Target, a GIY-YIG domain-containing protein from a marine sediment metagenome: MPLADLLMERFKVRTRAVENPKAVTKAKDTAQIILSNNPNRLGFVIVNLGAEVCYVGLTREIEAATRGIRLDANGGIVSMIWDEDFDMVAWGWWIIAASGTPAVYCIEIVEY

Starting antibody Fv (each chain numbered sequentially; H: heavy, L: light, target residues unprefixed): VH: QVQLVQSGAEVKKPGSSVKVSCKASGYSFSNYNNHWVRQAPGQGLEWIGYINPLQDLAEYNQKFKDKATITADESTNTAYMELSSLRSEDTAVYYCARQLPGLDYWGQGTLVTVSS VL: DIQMTQSPSTLSASVGDRVTITCSASSSINNLHWYQQKPGKAPKLLIYTASNLASGVPARFSGSGSGTEFTLTISSLQPDDFATYYCHQDNDLPFTFGQGTKVEVK

Predicted complex (target, then binder):
């Protein structure tokens, strides 16, 4: 049985992946939204593709090295999925850069 | 059915304040950001800010940070926006709206008129 | 701030016409939405995230675009479609709307 048929049969949902190339555009240590609050989000991946360290968190209250999930330069990653990480998947996520304007790549799984 | 019902129209003097309410029903209020958008007569839409009721966390358009205060009461499923130090240019229809990708449900709007 | 510029500001059209409205963002965005507003009414969501039709919206409405250029299309204009249309981004704070496009009877 294809996964889409299983999801519809068991959970009555359709899902899709959305790819979002982004960048940190705010000044050093200034928080910006990287994922908007979305109650339909079931999972996500955030990858730091840039040469500068990033930190992500659930509010604008992020501090380099002391408050936030560190995304190392050149491939630092965080991923979450609804059935392991629960409500955090659907919340808004914020990011700061230690410097520069690093590129950040996002993939989201959403129901529709 | 999802519904957002706002408080009634207000006529205010310059320098006073007003508090507009937005009562939600038909959905899990605390799980959605609630936004405020204004529209001056004959003008376009202007975003004021939002609140995340679960986190009790509001974000504002910098233009309105000293004008508007957005709050939420989870026990009554109601969002509020208070406008302070009212001036004539604050005359507008004020809408509340629910965020799901985009603003998918809107209140009926509240006309606030500021005149001497 | 991301500025949203719509074109045209006013459009005269007849029932049955194909109508195209464009929205340009001052920097690249992904979260672009379209709303319809009639006089005295709240806006109504038509299209979310550039190309997804909102619930209950007729199939004659479609959205396309990415990056900085987005388009709302009405394939065959109906009498109910004479209204003002707004684009909106909730990609970066502050969230912003385009200035609006009024579609009126030719």
């Amino acid at each position: 049985m294809p996964l889409a048929d299983l999801l519809m049969e068991r959970f009555k949902v359709r899902t899709r992946a959305v790819e979002n190339p982004k960048a940190v555009t705010k000044a050093k240590d200034t928080a910006q939204i990287i994922l908007s609050n979305n109650p339909n989000r079931l999972g996500f991946v955030i990858v730091n593709l840039g040469a500068e360290v990033c930190y992500v968190g659930l509010t604008r209250e992020i501090e380099a090295a002391t408050r936030g999930i560190r995304l190392d330069a050149n491939g630092g990653i965080v991923s979450m999925i609804w059935d392991e990480d629960f409500d955090m998947v659907a919340w808004g996520w914020w990011i700061i850069a230690a410097s520069g304007t690093p590129a950040v790549y996002c993939i989201e799984i959403v129901e529709y | 059915q999802v519904q957002l019902v706002q408080s009634g129209a207000e006529v205010k003097k310059p320098g006073s304040s007003v508090k507009v309410s937005c009562k939600a029903s038909g959905y899990s209020f605390s799980n959605y950001n609630n936004h405020w958008v204004r529209q001056a007569p004959g003008q376009g839409l202007e975003w004021i800010g939002y609140i995340n009721p679960l986190q009790d966390l509001a974000e504002y358009n910098q233009k309105f940070k000293d004008k508007a205060t957005i709050t939420a009461d989870e026990s009554t499923n109601t969002a509020y926006m208070e406008l302070s130090s009212l001036r004539s240019e604050d005359t507008a229809v004020y809408y509340c709206a629910r965020q799901l990708p985009g603003l998918d449900y809107w209140g009926q709007g509240t006309l606030v008129t500021v005149s001497s | 701030d991301i500025q949203m510029t719509q074109s045209p500001s006013t459009l005269s059209a007849s029932v049955g016409d194909r109508v195209t409205i464009t929205c340009s963002a001052s920097s690249s965005i992904n979260n672009l939405h379209w709303y319809q507003q009639k006089p005295g009414k709240a806006p109504k969501l038509l299209i979310y995230t550039a190309s997804n039709l909102a619930s209950g919206v007729p199939a004659r409405f479609s959205g396309s675009g990415s990056g900085t250029e987005f388009t709302l299309t009405i394939s065959s204009l109906q009498p109910d479609d004479f209204a003002t249309y707004y684009c909106h981004q909730d990609n970066d704070l502050p969230f912003t709307f385009g200035q609006g496009t009024k579609v009126e009877v030719k």

All structures and binding changes described here are computed, not measured, and reflect how a predictive model rates each variant's interface.

## Step 1: H:52, L:51 and L:91

With H:Asn52→Ser, L:Ser51→Asp and L:Asn91→Val, predicted affinity is higher than for the starting design. In CDR-L3, L:Asn91 only grazes Ile33, whereas valine forms a backbone-to-backbone hydrogen bond with this strand residue. Valine favors extended conformations, which may help it pair with a strand. In CDR-L2, the aspartate gains a salt bridge to Lys22 where serine had no stable partner, while H:Ser52 gives up a marginal contact with Asn37.

The pose also shifts. L:Asp92 pairs with Lys28, H:Asn31 meets Pro39, and H:Leu100 moves from Pro39 to Asn38, while H:Glu59 leaves Trp94 and L:Leu93 leaves Ile33. No single substitution can be credited, and all three are carried forward in the new parent.

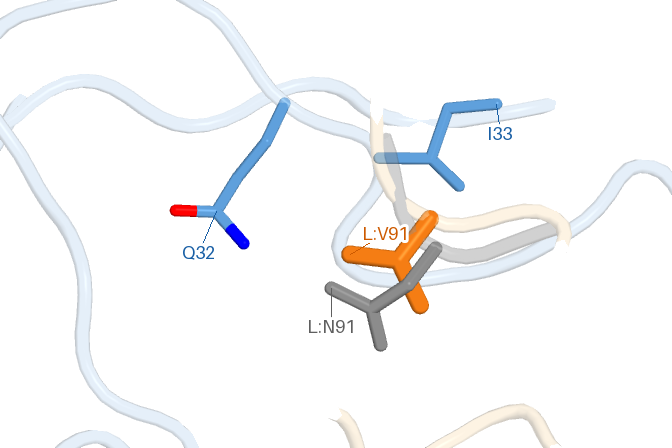
L:Asn91→Val beside Gln32 and Ile33, with the old binder overlaid on the new pose, the old side chain in gray, the new one in orange and target residues in blue. Dashes in these pictures mark polar contacts in a single prediction; some don't hold up in repeat predictions, and the text doesn't count them.

## Step 2: L:48 and L:95

The pair L:Tyr48→Arg and L:Phe95→Leu scores below the parent and is dropped. The framework tyrosine hydrogen-bonds to Arg16, and the CDR-L3 phenylalanine rests against Ile33; neither replacement holds a lasting contact. Arginine may be repelled by Arg16, and leucine may lack the reach of the aromatic ring. L:Leu93 picks up Ile33, but the salt bridges to Lys22 and Lys28 are lost.

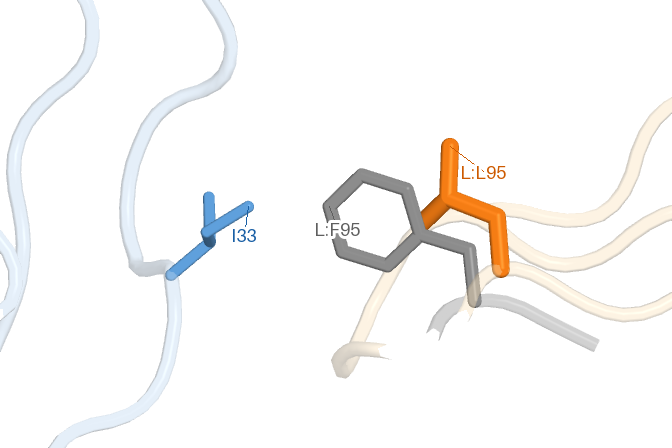
L:Phe95→Leu beside target Ile33.

## Step 3: H:31

H:Asn31→Lys leaves computed binding about the same, and the parent is retained. Both residues lie against Pro39, but the variant lacks the backbone hydrogen bond from this CDR-H1 position to Asn37. That bond therefore appears to contribute little by itself.

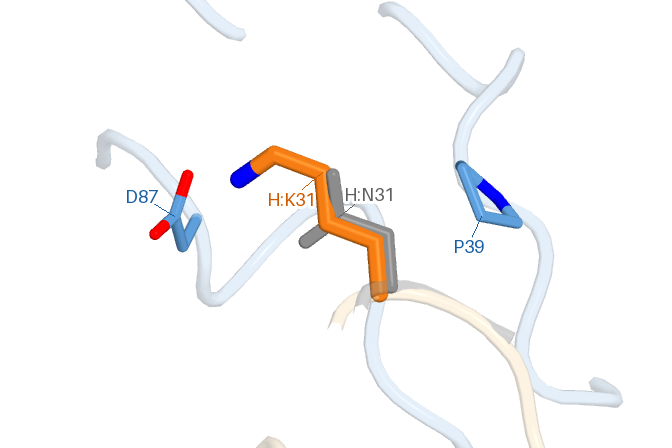
H:Asn31→Lys with target Pro39 and Asp87.

## Step 4: H:33, H:100 and L:95

When H:Asn33→Phe, H:Leu100→Ile and L:Phe95→Tyr are combined, the modelled interface deteriorates sharply. In the parent, these positions contact Asn37, Asn38 and Ile33, respectively. The variant cannot be placed reliably on the target, so its contacts are unknown. A bulky ring or an altered branch point could crowd the Asn37–Asn38 loop, but the effects cannot be separated. None is kept.

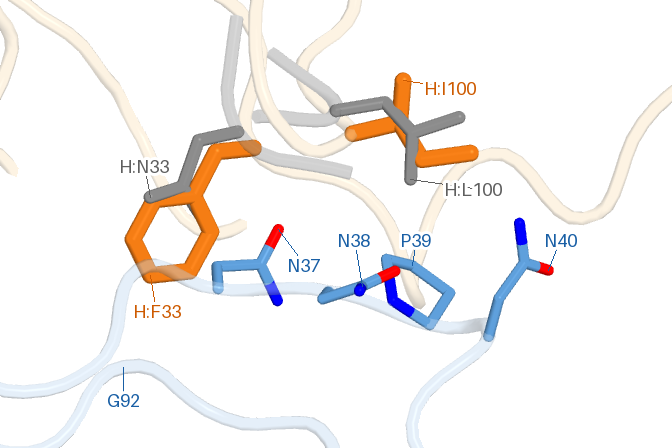
H:Leu100→Ile and H:Asn33→Phe with target residues Asn37 to Asn40 and Gly92.

## Step 5: L:30

Computed binding goes down with L:Asn30→Asp, so asparagine stays. In the parent, this CDR-L1 residue sits against Thr25 and hydrogen-bonds to it. Aspartate instead forms a salt bridge with Lys22, which loses its pairing with L:Asp51. The pose shifts: H:Glu59 regains Trp94, but H:Leu100 leaves Asn38 and H:Asn31 loses its bond to Asn37. The added charge seems to compete for a lysine that already has a partner, giving up Thr25 in the process.

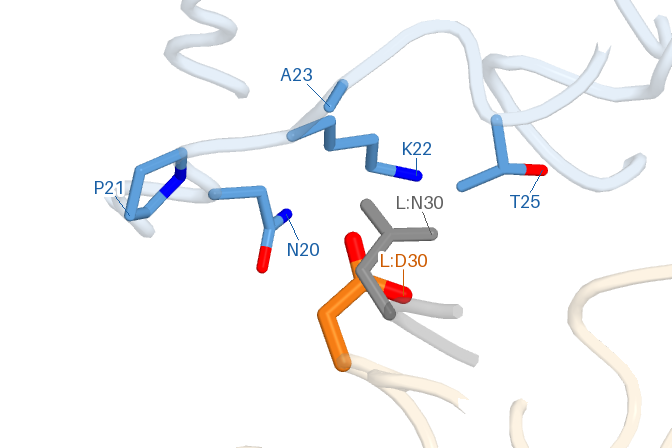
L:Asn30→Asp with target residues Asn20 to Ala23 and Thr25.

## Step 6: H:50, H:55 and H:101

The variant carrying H:Tyr50→Gln, H:Gln55→Asn and H:Pro101→Thr scores far below the parent and is discarded. In the parent, H:Gln55 hydrogen-bonds to the Leu58 backbone and leans on Trp91, H:Pro101 contacts Asn38, and H:Tyr50 brushes Trp94. The model finds no dependable binding mode for the variant. A shorter amide, a CDR-H3 loosened by the loss of proline, or the missing aromatic ring could each contribute.

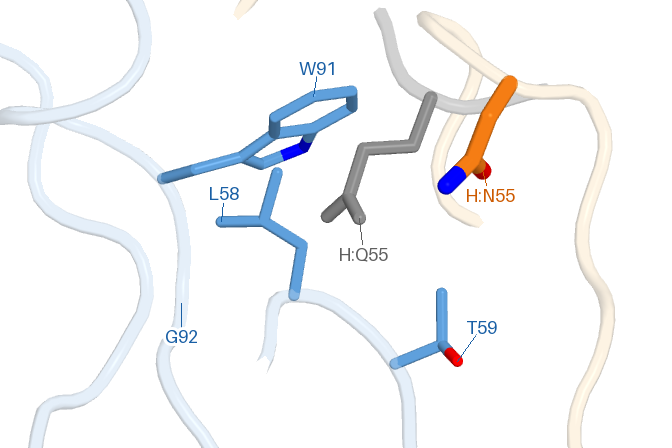
H:Gln55→Asn with target Leu58, Thr59, Trp91 and Gly92.

## Step 7: H:55 and L:91

H:Gln55→Met with L:Val91→Tyr makes the antibody less likely to bind, by the model. Methionine still touches Leu58 and Trp91 but has no amide to bond to the Leu58 backbone. Tyrosine contacts Lys22, and the backbone pairing with Ile33 disappears. In the shifted pose, H:Leu100 trades Asn38 for Pro39, and H:Glu59 rests against Trp94 instead of Arg60. The new side-chain contacts apparently do not make up for the lost bonds to the target backbone, and the parent stands.

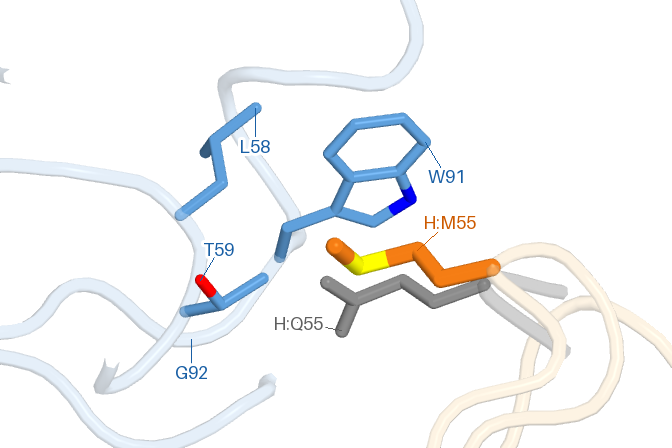
H:Gln55→Met with target Leu58, Thr59, Trp91 and Gly92.

## Step 8: H:32, L:28 and L:90

After H:Tyr32→Arg, L:Ser28→Asp and L:Asp90→Asn, predicted affinity is much lower, and the set is rejected. The parent's H:Tyr32 lies against Pro39, L:Asp90 skims Ile33 and Ser36, and L:Ser28 has no consistent partner. Aromatic rings pack well against proline, so losing the tyrosine is a plausible cause. However, all three substitutions alter charge, and the variant's placement is too uncertain to distinguish among them.

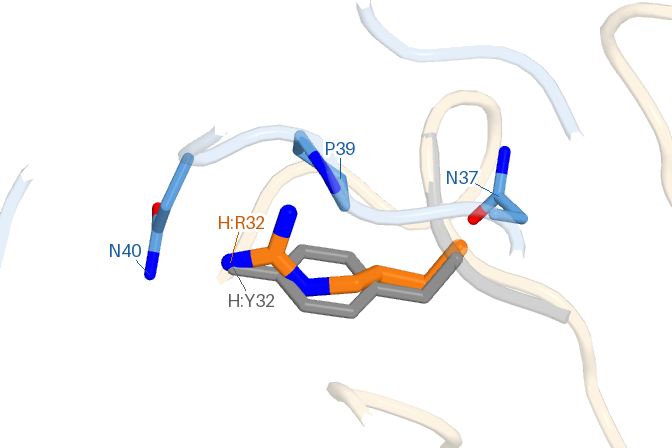
H:Tyr32→Arg with target Asn37, Pro39 and Asn40.

## Step 9: H:55 and L:30

H:Gln55→Asn and L:Asn30→Gln together score below the parent, and neither is adopted. Each keeps an amide but changes its reach. The shorter H:Asn55 loses the Leu58 backbone bond and the Trp91 contact, only grazing Leu58 and Thr59. The longer L:Gln30 leaves Thr25 to bond with the Pro21 backbone. The pose moves, and the losses include the Lys22 salt bridge and the contact of H:Leu100 with Asn38. Side-chain length appears to matter at one or both sites.

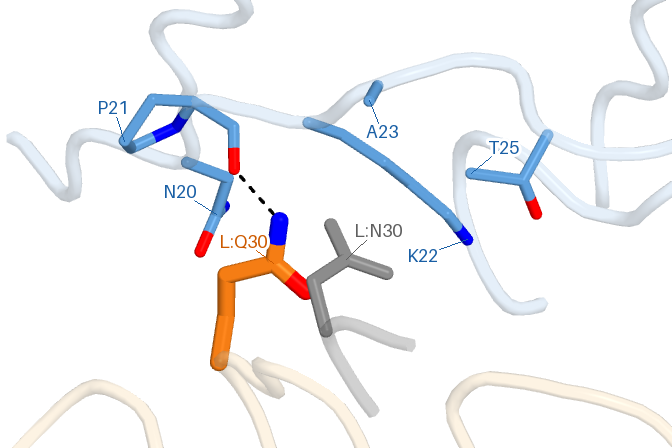
L:Asn30→Gln with target residues Asn20 to Ala23 and Thr25.

## Step 10: H:55 and L:93

With H:Gln55→Ser and L:Leu93→Glu, computed binding goes down steeply. Serine retains Trp91 but not the bond to Leu58. In CDR-L3, L:Leu93 lies against Arg60 and Trp94; glutamate forms a salt bridge with Arg60 and touches Ile33, but leaves Trp94. Nearby, L:Val91 loses its backbone bond to Ile33, and heavy-chain contacts around Pro39 rearrange. The new salt bridge seems a poor exchange for nonpolar packing and backbone bonds. The parent is unchanged.

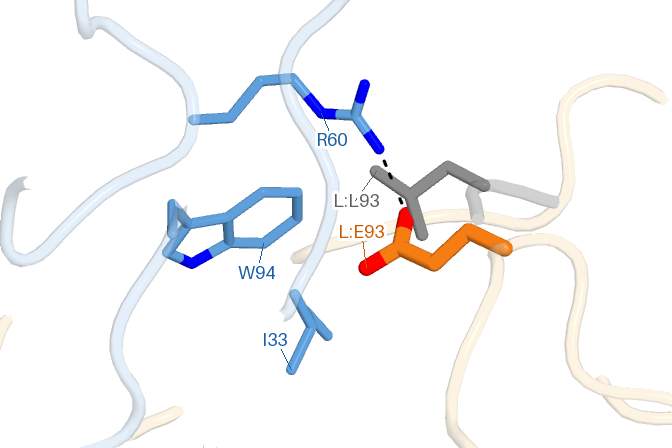
L:Leu93→Glu with target Ile33, Arg60 and Trp94.

## Step 11: H:50

H:Tyr50→Leu lowers predicted affinity and is not kept. This CDR-H2 position loses its faint contact with Trp94. Elsewhere, H:Gln55 gains a bond to the Gly92 backbone, and H:Asn31 loses the Asn37 bond that looked dispensable in step 3. These contacts do not explain the decline; the ring may instead support neighboring binder loops.

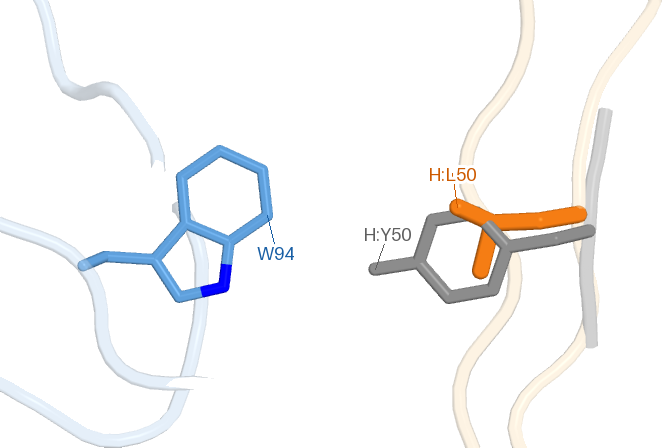
H:Tyr50→Leu beside target Trp94.

## Step 12: H:54

On substituting H:Leu54→Gln, the modelled interface improves. Glutamine preserves leucine's contact with Trp91 and adds hydrogen bonds to both Trp91 and the helical residue Asp87. Its methylene groups can lie against a ring while its amide engages polar atoms, which probably suits this mixed aromatic and acidic patch. The gain belongs to this substitution alone, and the variant becomes the parent.

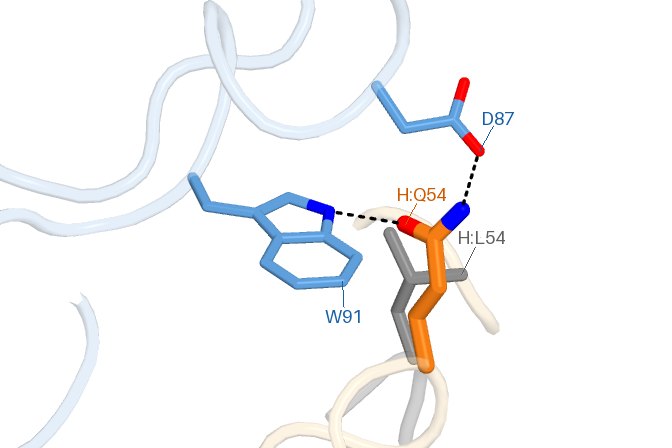
H:Leu54→Gln with target Asp87 and Trp91.

## Step 13: L:27, L:52 and L:95

The combination of L:Ser27→Thr, L:Asn52→Gly and L:Phe95→Tyr scores below the parent and is set aside. L:Thr27 loses a marginal contact with Lys28, and L:52 has no stable partner before or after. L:Tyr95 only brushes Ile33 and Ser36, whereas phenylalanine sits squarely against Ile33. Among other rearrangements, H:Tyr50 reaches Ile33 and H:Leu100 moves from Asn38 to Pro39. The added hydroxyl may fit this nonpolar contact poorly, consistent with step 4, although neither step isolates it.

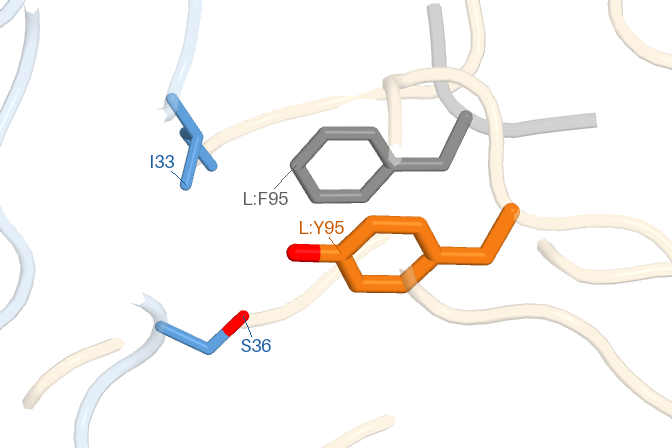
L:Phe95→Tyr with target Ile33 and Ser36.

## Step 14: L:30 and L:52

L:Asn30→Leu with L:Asn52→Leu scores about level with the parent, which is kept. L:Leu30 gives up Pro21 and the hydrogen bond to Thr25, but stays against Thr25 and reaches Gln32 and Ile34. L:Leu52 lightly touches Val18 and Lys22, and the L:Ser28 backbone bonds to Lys28. The new contacts may offset the lost ones. Taken with steps 5 and 9, this suggests that staying near Thr25 matters more than hydrogen-bonding to it.

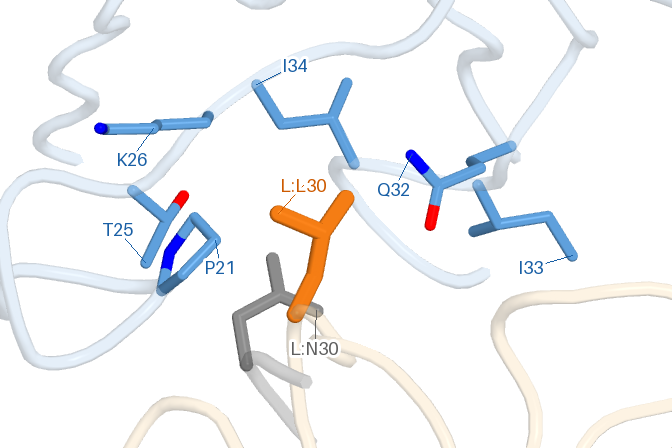
L:Asn30→Leu with target Pro21, Thr25, Lys26 and Gln32 to Ile34.

## Step 15: L:27

For L:Ser27→Asp, predicted affinity is essentially unchanged, and serine stays. A glancing contact with Lys28 becomes a salt bridge. A charge pair at the edge of an interface may gain little over the same groups in water, which could explain the lack of benefit.

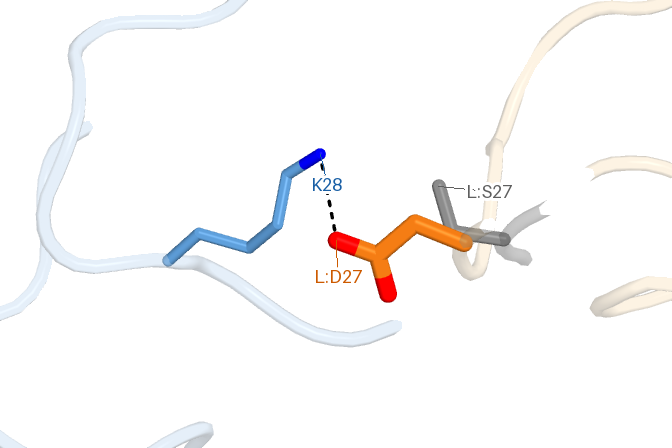
L:Ser27→Asp beside target Lys28.

## Step 16: H:33 and L:93

H:Asn33→Asp and L:Leu93→Ile make the antibody more likely to bind, by the model, and both are carried forward. Their partners are unchanged: H:Asp33 contacts Asn37, and L:Ile93 contacts Arg60 and Trp94. H:Gln54 even loses its hydrogen bond to Trp91, so the contacts do not account for the gain. Both substitutions preserve size, and either might refine local fit or electrostatics.

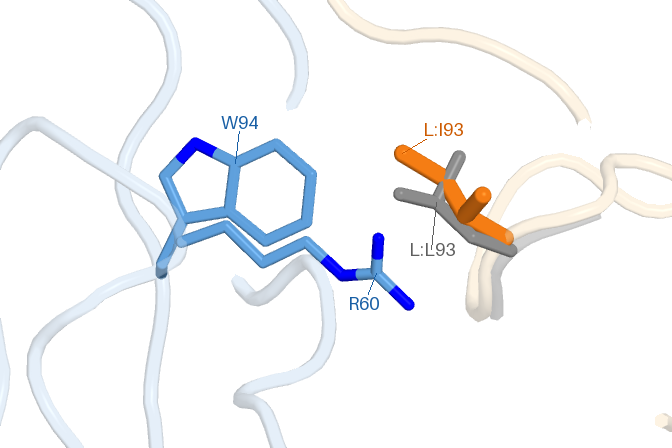
L:Leu93→Ile with target Arg60 and Trp94.

## Resulting design and target preferences

The best design overall comes from step 16 and scores far above the starting antibody, with moderate confidence in its predicted interface. It carries H:Asn33→Asp, H:Asn52→Ser, H:Leu54→Gln, L:Ser51→Asp, L:Asn91→Val and L:Leu93→Ile.

Final sequence: VH: QVQLVQSGAEVKKPGSSVKVSCKASGYSFSNYDNHWVRQAPGQGLEWIGYISPQQDLAEYNQKFKDKATITADESTNTAYMELSSLRSEDTAVYYCARQLPGLDYWGQGTLVTVSS VL: DIQMTQSPSTLSASVGDRVTITCSASSSINNLHWYQQKPGKAPKLLIYTADNLASGVPARFSGSGSGTEFTLTISSLQPDDFATYYCHQDVDIPFTFGQGTKVEVK

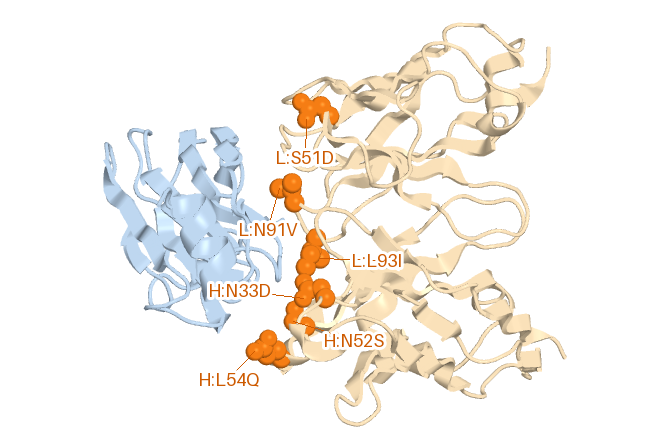
The whole final complex, with the target in pale blue, the binder in pale orange and side chains that differ from the start as orange spheres.

In CDR-H2, the predictions favor long amide side chains that both pack and hydrogen-bond. H:Gln54 and H:Gln55 lie against Trp91 while bonding to Asp87 and the Leu58 backbone, respectively, and the acidic H:Glu59 pairs with Arg60. Along the Asn37–Pro39 loop, the favored arrangement has a compact polar residue at H:33, an aromatic ring at H:32 and leucine at H:100, while H:31 accepts asparagine or lysine.

In CDR-L3, the model favors valine at L:91 for backbone pairing with Ile33, phenylalanine at L:95 against the same residue, and a branched nonpolar side chain at L:93 against Arg60 and Trp94. These preferences are inferred from combined substitutions, so they are less certain than the one at H:54.

The predictions argue against shortening H:Gln55 or removing its amide, replacing H:Tyr50 with leucine, and drawing L:30 away from Thr25. They also give no support to adding charge merely to gain a salt bridge, particularly where it displaces existing packing or a bond to the target backbone.